Editing a nanobody against an Omnitrophota cytotoxin

The target is a cytotoxin, or possibly one domain of it, from an unclassified Candidatus Omnitrophota bacterium: MIKRIILADPLKKKLKDKKALPQQVKEKFCWCIERLFENDNRPSLRNKKIQGTENYWEFSITMNYRCVYRKDQDTAFILEIGKHEDVF

The starting binder is a nanobody of 119 residues: QVKLQESGGGLVQPGGSLRLSCASSVPVSSLHSMGWYRQAPGKQRELVAGITRGGYTKYADSVKGRFTISRDDAKNTVFLQMNSLTTEDTAVYYCNALLLRGNIITPYWGQGTQVTVSS

A model of the two together, with the target as the first chain:
Amino acid sequence: MIKRIILADPLKKKLKDKKALPQQVKEKFCWCIERLFENDNRPSLRNKKIQGTENYWEFSITMNYRCVYRKDQDTAFILEIGKHEDVF
Amino acid sequence: QVKLQESGGGLVQPGGSLRLSCASSVPVSSLHSMGWYRQAPGKQRELVAGITRGGYTKYADSVKGRFTISRDDAKNTVFLQMNSLTTEDTAVYYCNALLLRGNIITPYWGQGTQVTVSS
């Protein structure tokens, strides 16, 4: 169970920037964080391990935006939020 | 570091209403989000309603149209207005908050308040 979440510095700056992400994406990200704290294996979050990596994961925030995070024991390190095509 | 105190639970007949309150030891405007979860016996804890710092709300499908979450920054309190209650709403209701401090998001939970809907 995740007990804390750490935002990468570039992501924290991106969340504060009025133009970097749509406001709806920022708000829905908040709900996704709630879900990670509830249970990081919840089907409703639909988080997936990134193929070919050991500890990297992703989930959809909206149809067009994805979040990439790394999981280490009880901590999730949120690395990036970006458009689906930008993450690939 | 964040203390959350729920109140307003109790016994109510089907079709009745209750208003839950959650007082925060810190300004609610400084929290990343606040919300209500519930847990019935033998079931998993589930999100009921949430509100972000920006005022955006979300509801579980089972409570949409019946429950309303609101925030009063002056009172440092989040409310859950529960209308048209049914026996399926019987549960312990927990207040939850997420605090962003530095780069770290940490969850905080209240002790819970019992809501019982019974004829």

The site combines a helical face, running through target residues E27, C30, W31, E34, F37 and E38, with a strand that includes target I5 and L7. The nanobody's CDR1 and CDR2 loops and part of its framework cover the helical face, while CDR3 pairs with the strand, backbone to backbone.

None of these binders has been made or tested, so every structure and binding effect here is a prediction. Numbering is sequential along each chain, with no antibody scheme, and residues belong to the binder unless marked as the target's. Each candidate is built on the running best, initially the starting design.

Is a candidate with K58T and I105M expected to gain or lose affinity? K58 rests on target W31, while I105 forms a backbone hydrogen bond with target I5 and nestles among target I5, L7, I33 and F37. It is expected to lose affinity. The model cannot place this binder reliably, so there are no new contacts to explain the loss.

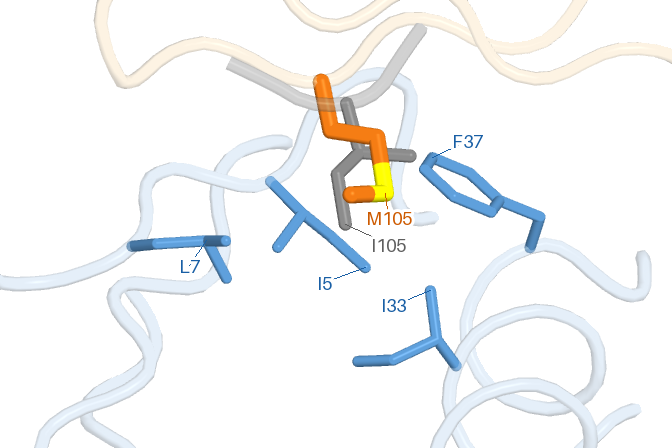
I105M beside target I5, L7, I33 and F37, with the old side chain in gray, the new one in orange and target residues in blue. The close-ups each come from a single predicted structure, whose polar contacts are dashed; only those that persist from model to model count as bonds in the text.

Are I51L and I105L tolerated without loss of affinity? I51 only grazes target W31, and I105 occupies the hydrophobic patch between strand and helix. No, predicted affinity falls sharply, again with no dependable binding geometry. Leucine differs from isoleucine only in its branching, so shape probably matters at one or both positions.

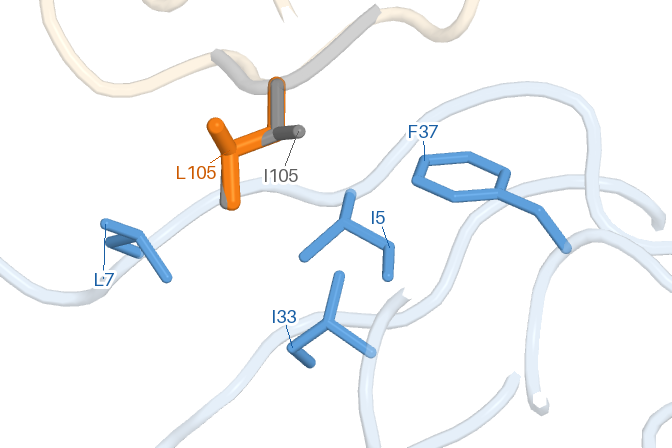
I105L among target I5, L7, I33 and F37.

Would a candidate with K58N and T106L outcompete the running best? K58 lies against target W31, and T106 has no consistent partner on the target. Yes, it is predicted to win by a wide margin, and it becomes the running best. N58 stays on target W31, and L106 now leans on target R4, plausibly using the greasy stem of that arginine. The framework shifts too: Y37 and R45 gain hydrogen bonds to the backbone of target E34 and F37 respectively, R45 lets go of target R42, and L47 takes over from T52 against target W31. Either edit could be driving the gain.

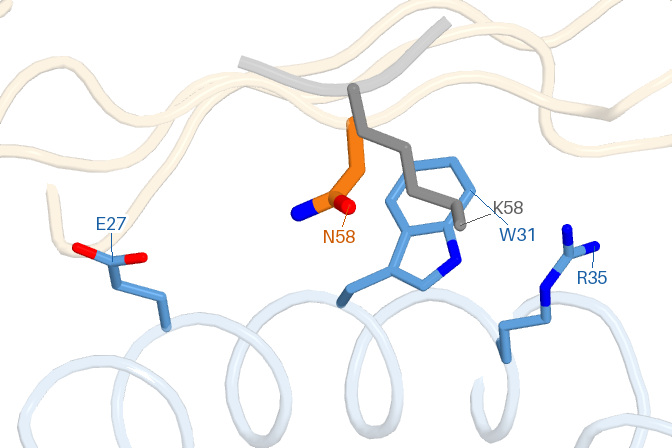
K58N near target E27, W31 and R35.

Do Y56L and L100Y leave binding increased, decreased or unchanged? Y56 sits against target E27, and L100 brushes target L7 and K12. Predicted binding is greatly decreased. No trustworthy complex emerges, so it is unclear whether removing a ring from CDR2 or adding one to CDR3 does the damage.

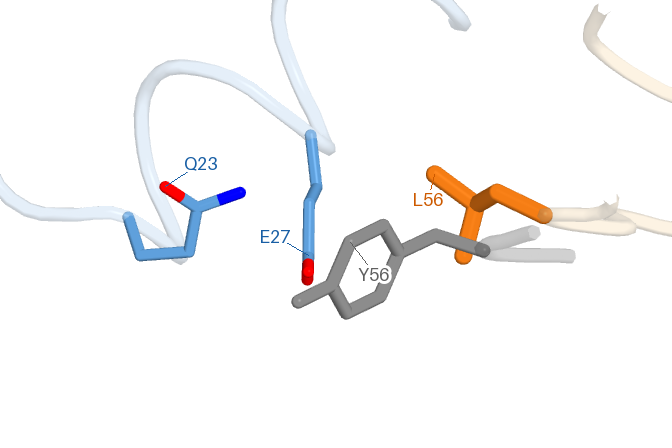
Y56L near target Q23 and E27.

Do N58Y and N96S make this a weaker binder? N58 contacts target W31, and N96 only just reaches target E34. Yes, it is predicted to be much weaker. Yet Y58 touches target W31 and E34 and hydrogen-bonds to the latter, while S96 remains marginal. These contacts do not explain the loss, a reminder that an extra hydrogen bond guarantees nothing.

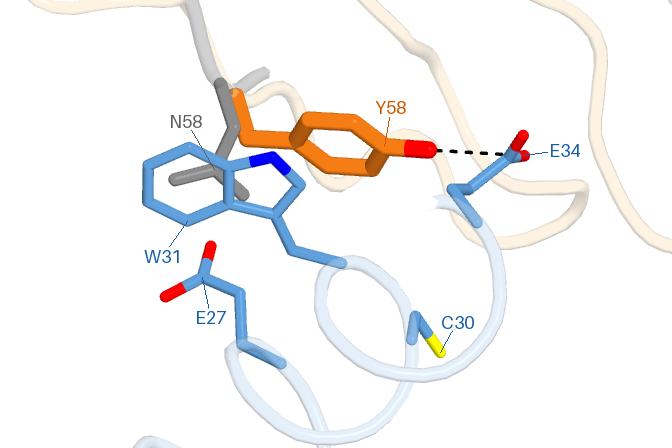
N58Y with target E27, C30, W31 and E34.

Would swapping the running best for a candidate with T52S and I104V improve our hit? T52 rests on target C30, and I104 skims target I5 and I6. Yes, it is a predicted improvement, and both edits carry forward. S52 keeps the contact with target C30 and adds a hydrogen bond to target E27, while V104 stays peripheral. Dropping threonine's methyl group may let the hydroxyl aim better, though the two edits are not separated here.

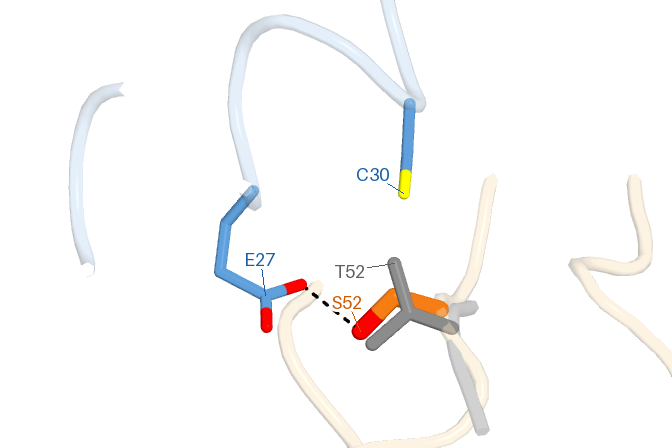
T52S beside target E27 and C30.

Are N58E and P107H predicted to gain or lose affinity for the target? N58 lies on target W31, and P107 now touches target K3 as well as F37. The prediction is a loss. E58 stays on target W31, and H107 keeps target F37 but loses target K3. Both H107 and N96 hydrogen-bond to target E34, while S33 stops doing so, and H32 and S52 leave target C30. The new CDR3 contacts may come at the expense of the other loops' hold on the helix.

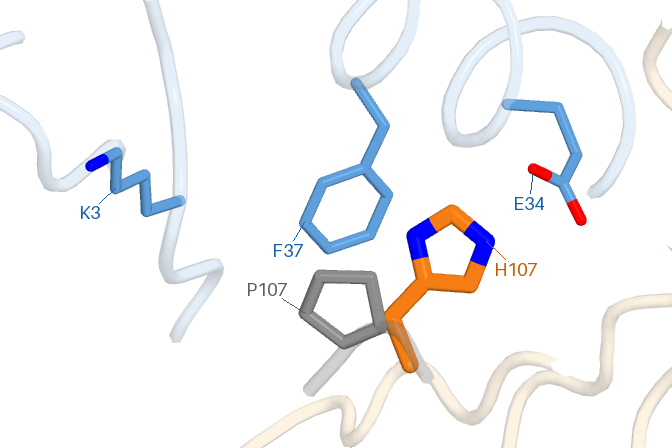
P107H with target K3, E34 and F37.

Can the binder take L98M and G102D without losing affinity? L98 presses against target E34 and F37, and the backbone of G102 hydrogen-bonds to target K12. No, the computed loss is large. M98 keeps the same partners, but D102 loses the hydrogen bond and hardly reaches target K12, despite their opposite charges. The cost could lie in methionine's flexibility or in a loop disturbed by losing its glycine.

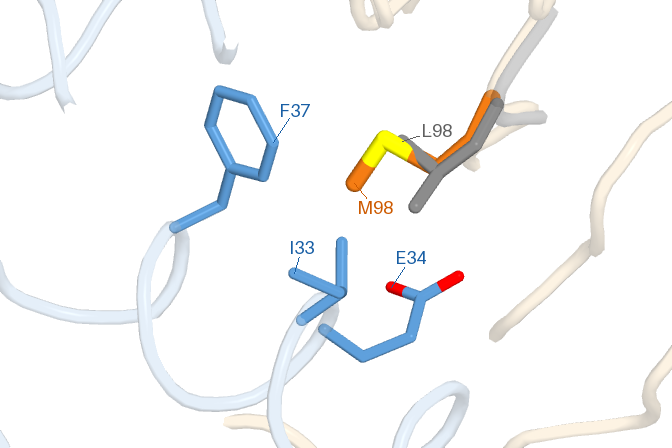
L98M beside target I33, E34 and F37.

Would a candidate with Y56F and V104E beat the running best to the target? Y56 leans on target E27, and V104 makes glancing contact with target I5 and I6. Plausibly not; they are predicted to be evenly matched, and the running best stays. F56 holds the same contact without a hydroxyl, and E104 forms a salt bridge with target R4. Such bridges often earn little at a protein surface, where water already satisfies both charges.

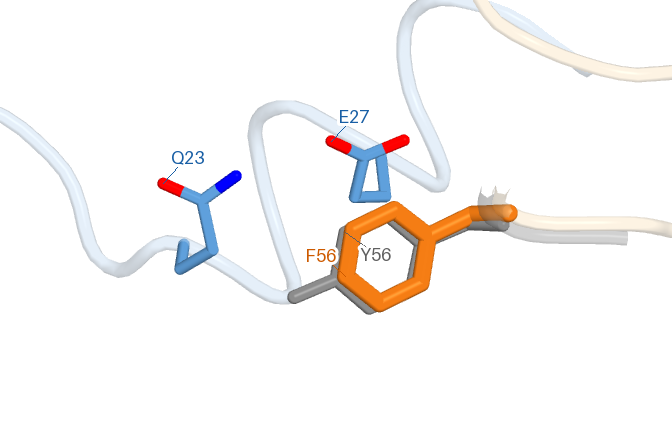
Y56F near target Q23 and E27.

Is binding increased, decreased or unchanged by N58K and L106E? N58 rests on target W31, and L106 on target R4. It is strongly decreased in the prediction. K58 still meets target W31, but E106 scarcely touches target R4 and forms no salt bridge. V104 moves against that arginine, while L47 loses its packing with target E38 and S52 with target C30. The returning lysine and the missing leucine could both contribute.

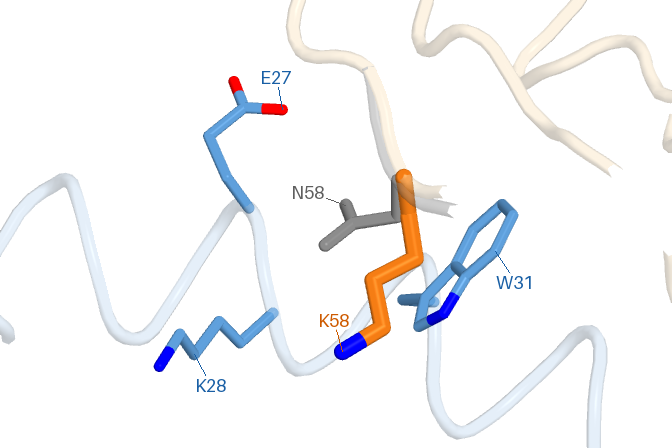
N58K near target E27, K28 and W31.

Do Y56F and N58K together weaken the binder? Y56 contacts target E27, and N58 contacts target W31. Yes, modelled binding is far weaker. Both new residues keep those partners, but L47 comes away from target E34 and R35, and Y37 loses its bond to the backbone of target E34. Since Y56F appeared harmless alongside V104E, suspicion falls on the lysine, which may unsettle the framework's fit on the helix.

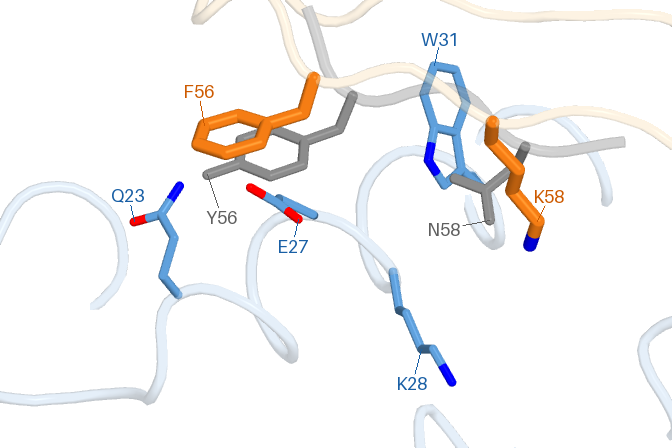
Y56F and N58K with target Q23, E27, K28 and W31.

Would adopting G102D and L106K improve our hit? G102 offers its backbone to target K12, and L106 lies along target R4. No, it is predicted to be a lateral change, and neither edit is kept. D102 has no lasting target contact, K106 only grazes target R4, and L100 settles against target L7, perhaps compensating. That G102D passes here hints that L98M caused the earlier loss.

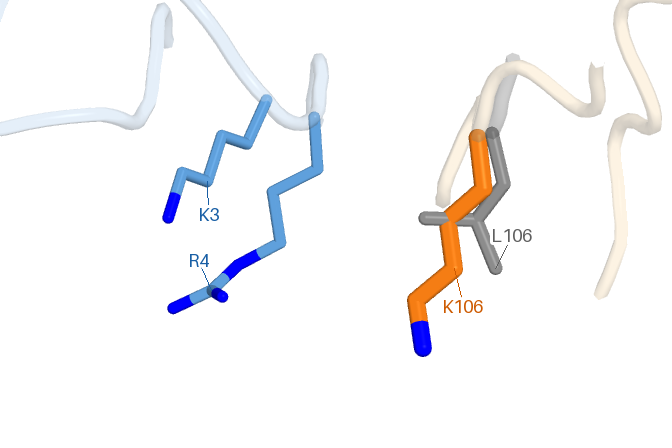
L106K beside target K3 and R4.

Should we expect S33N and Y56F to gain or lose affinity? S33 hydrogen-bonds to target E34, and Y56 sits on target E27. We should expect a loss. N33 keeps the hydrogen bond, F56 touches target Q23 as well as E27, and L98 reaches target I33, but S52 leaves target C30. Given the earlier tolerance of Y56F, S33N is the likelier cause, though the contacts offer no clear reason.

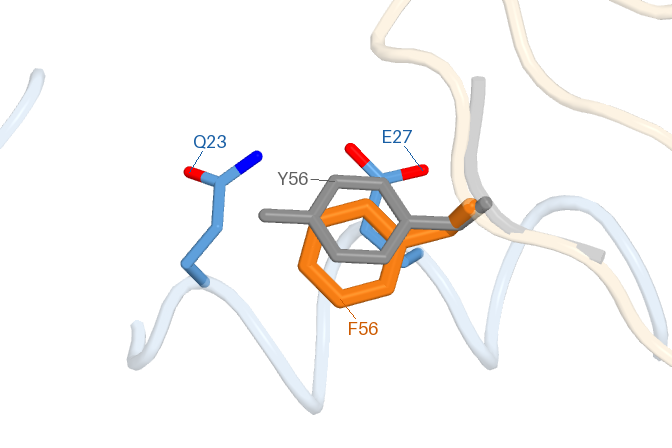
Y56F beside target Q23 and E27.

Are S52T and N58K, both returns to the starting residues, tolerated? S52 bonds to target E27 and touches target C30, while N58 rests on target W31. No, much of the predicted affinity is lost. T52 keeps serine's contacts and adds packing with target E27 and W31, and K58 stays on that tryptophan. However, L47 withdraws from target W31, E34 and R35. Every return to K58 has cost L47 some packing, which points again to the lysine.

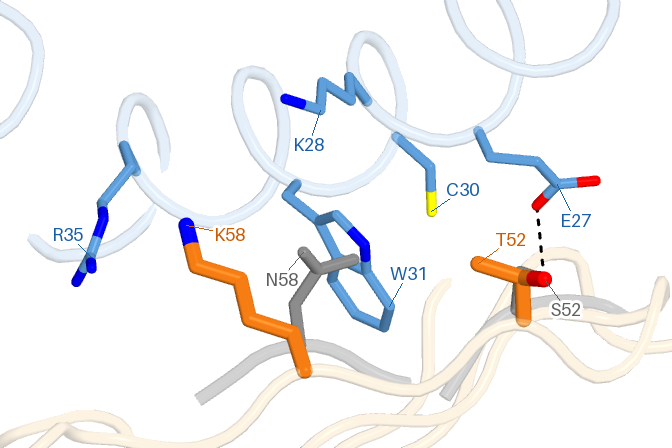
S52T and N58K with target E27, K28, C30, W31 and R35.

Would a candidate with S52T and L98P outcompete the running best? S52 engages target E27 and C30, and L98 covers target E34 and F37. Plausibly not; they look level in the prediction, so the running best stands. T52 still hydrogen-bonds to target E27, so that bond does not require serine. P98 keeps only target E34, and L100 gains target L7. Meanwhile H32 leaves target C30, and S33 and N103 lose their bonds to target E34 and K12 respectively. The contacts do not explain why this costs so little.

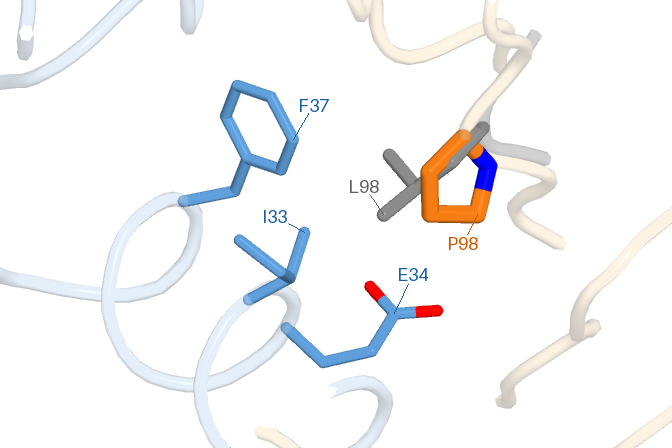
L98P beside target I33, E34 and F37.

Do H32I and P107A increase binding, decrease it or leave it unchanged? H32 lies against target C30, and P107 against target K3 and F37. Computed binding is essentially unchanged, and the edits are set aside. I32 only brushes target C30, and A107 retains just target F37. A new hydrogen bond from N96 to target E34 and contact between L98 and target I33 may make up the difference.

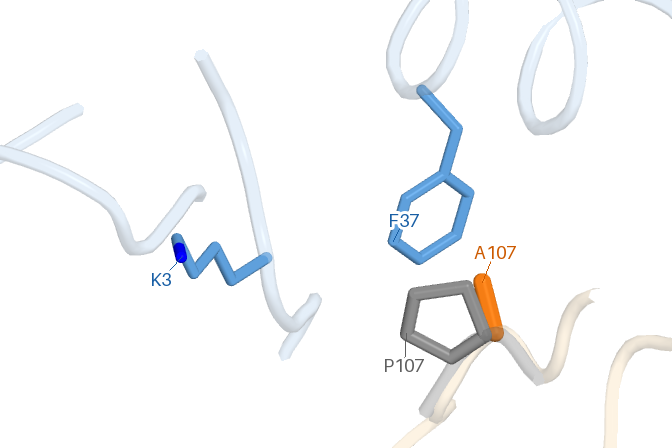
P107A near target K3 and F37.

Do H32F and S33H make this a weaker binder? H32 touches target C30, and S33 hydrogen-bonds to target E34. No, it is predicted to be stronger, and it becomes the running best. F32 spans target F29 and C30, while H33 preserves the hydrogen bond and also lies against target C30 and E34. S52 gives up target C30, and P107 gives up target K3. The two rings probably cover the helix more fully, though neither can be credited alone.

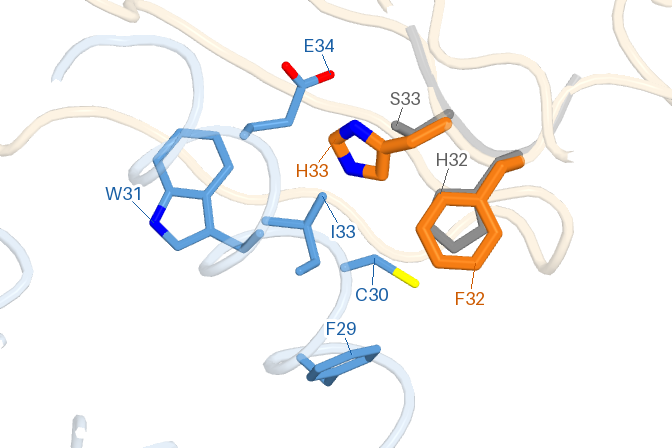
H32F and S33H with target F29, C30, W31, I33 and E34.

That candidate is the best overall. It carries H32F, S33H, T52S, K58N, I104V and T106L, has a confidently modelled interface, and is predicted to bind far better than the starting design: QVKLQESGGGLVQPGGSLRLSCASSVPVSSLFHMGWYRQAPGKQRELVAGISRGGYTNYADSVKGRFTISRDDAKNTVFLQMNSLTTEDTAVYYCNALLLRGNVILPYWGQGTQVTVSS

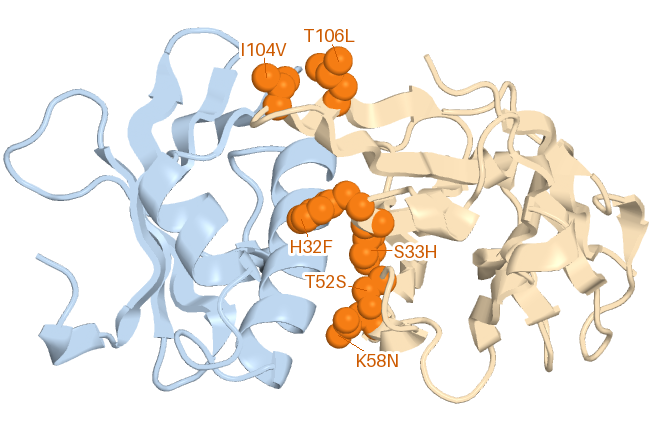
The whole final complex, with the target in pale blue, the binder in pale orange and the side chains that differ from the start as orange spheres.

Along the target's strand, the predictions favor a CDR3 that pairs with the backbone. N103 bonds to target L7, D9 and K12, and isoleucine at 105 fits the hydrophobic patch of target I5, L7, I33 and F37. Leucine at 106 suits target R4, although a candidate with lysine there holds level. L98 and P107 cover target F37, with some room for substitution.

On the helix, they favor an aromatic residue at 32 over target F29 and C30, paired with a histidine at 33 that both packs and hydrogen-bonds to target E34. A small hydroxyl side chain at 52 and a ring at 56 meet target E27. A compact, neutral asparagine at 58 rests on target W31, while framework residues Y37 and L47 stay seated around target E34 and E38.

The clearest thing to avoid is lysine at 58. Candidates with tyrosine or glutamate there, a replacement for I105, methionine at 98 or asparagine at 33 also fare worse, though each carries a second edit. Adding an acidic residue near target R4 or K12 brings no predicted gain in any pairing tried, so close fit looks more useful here than matching charges.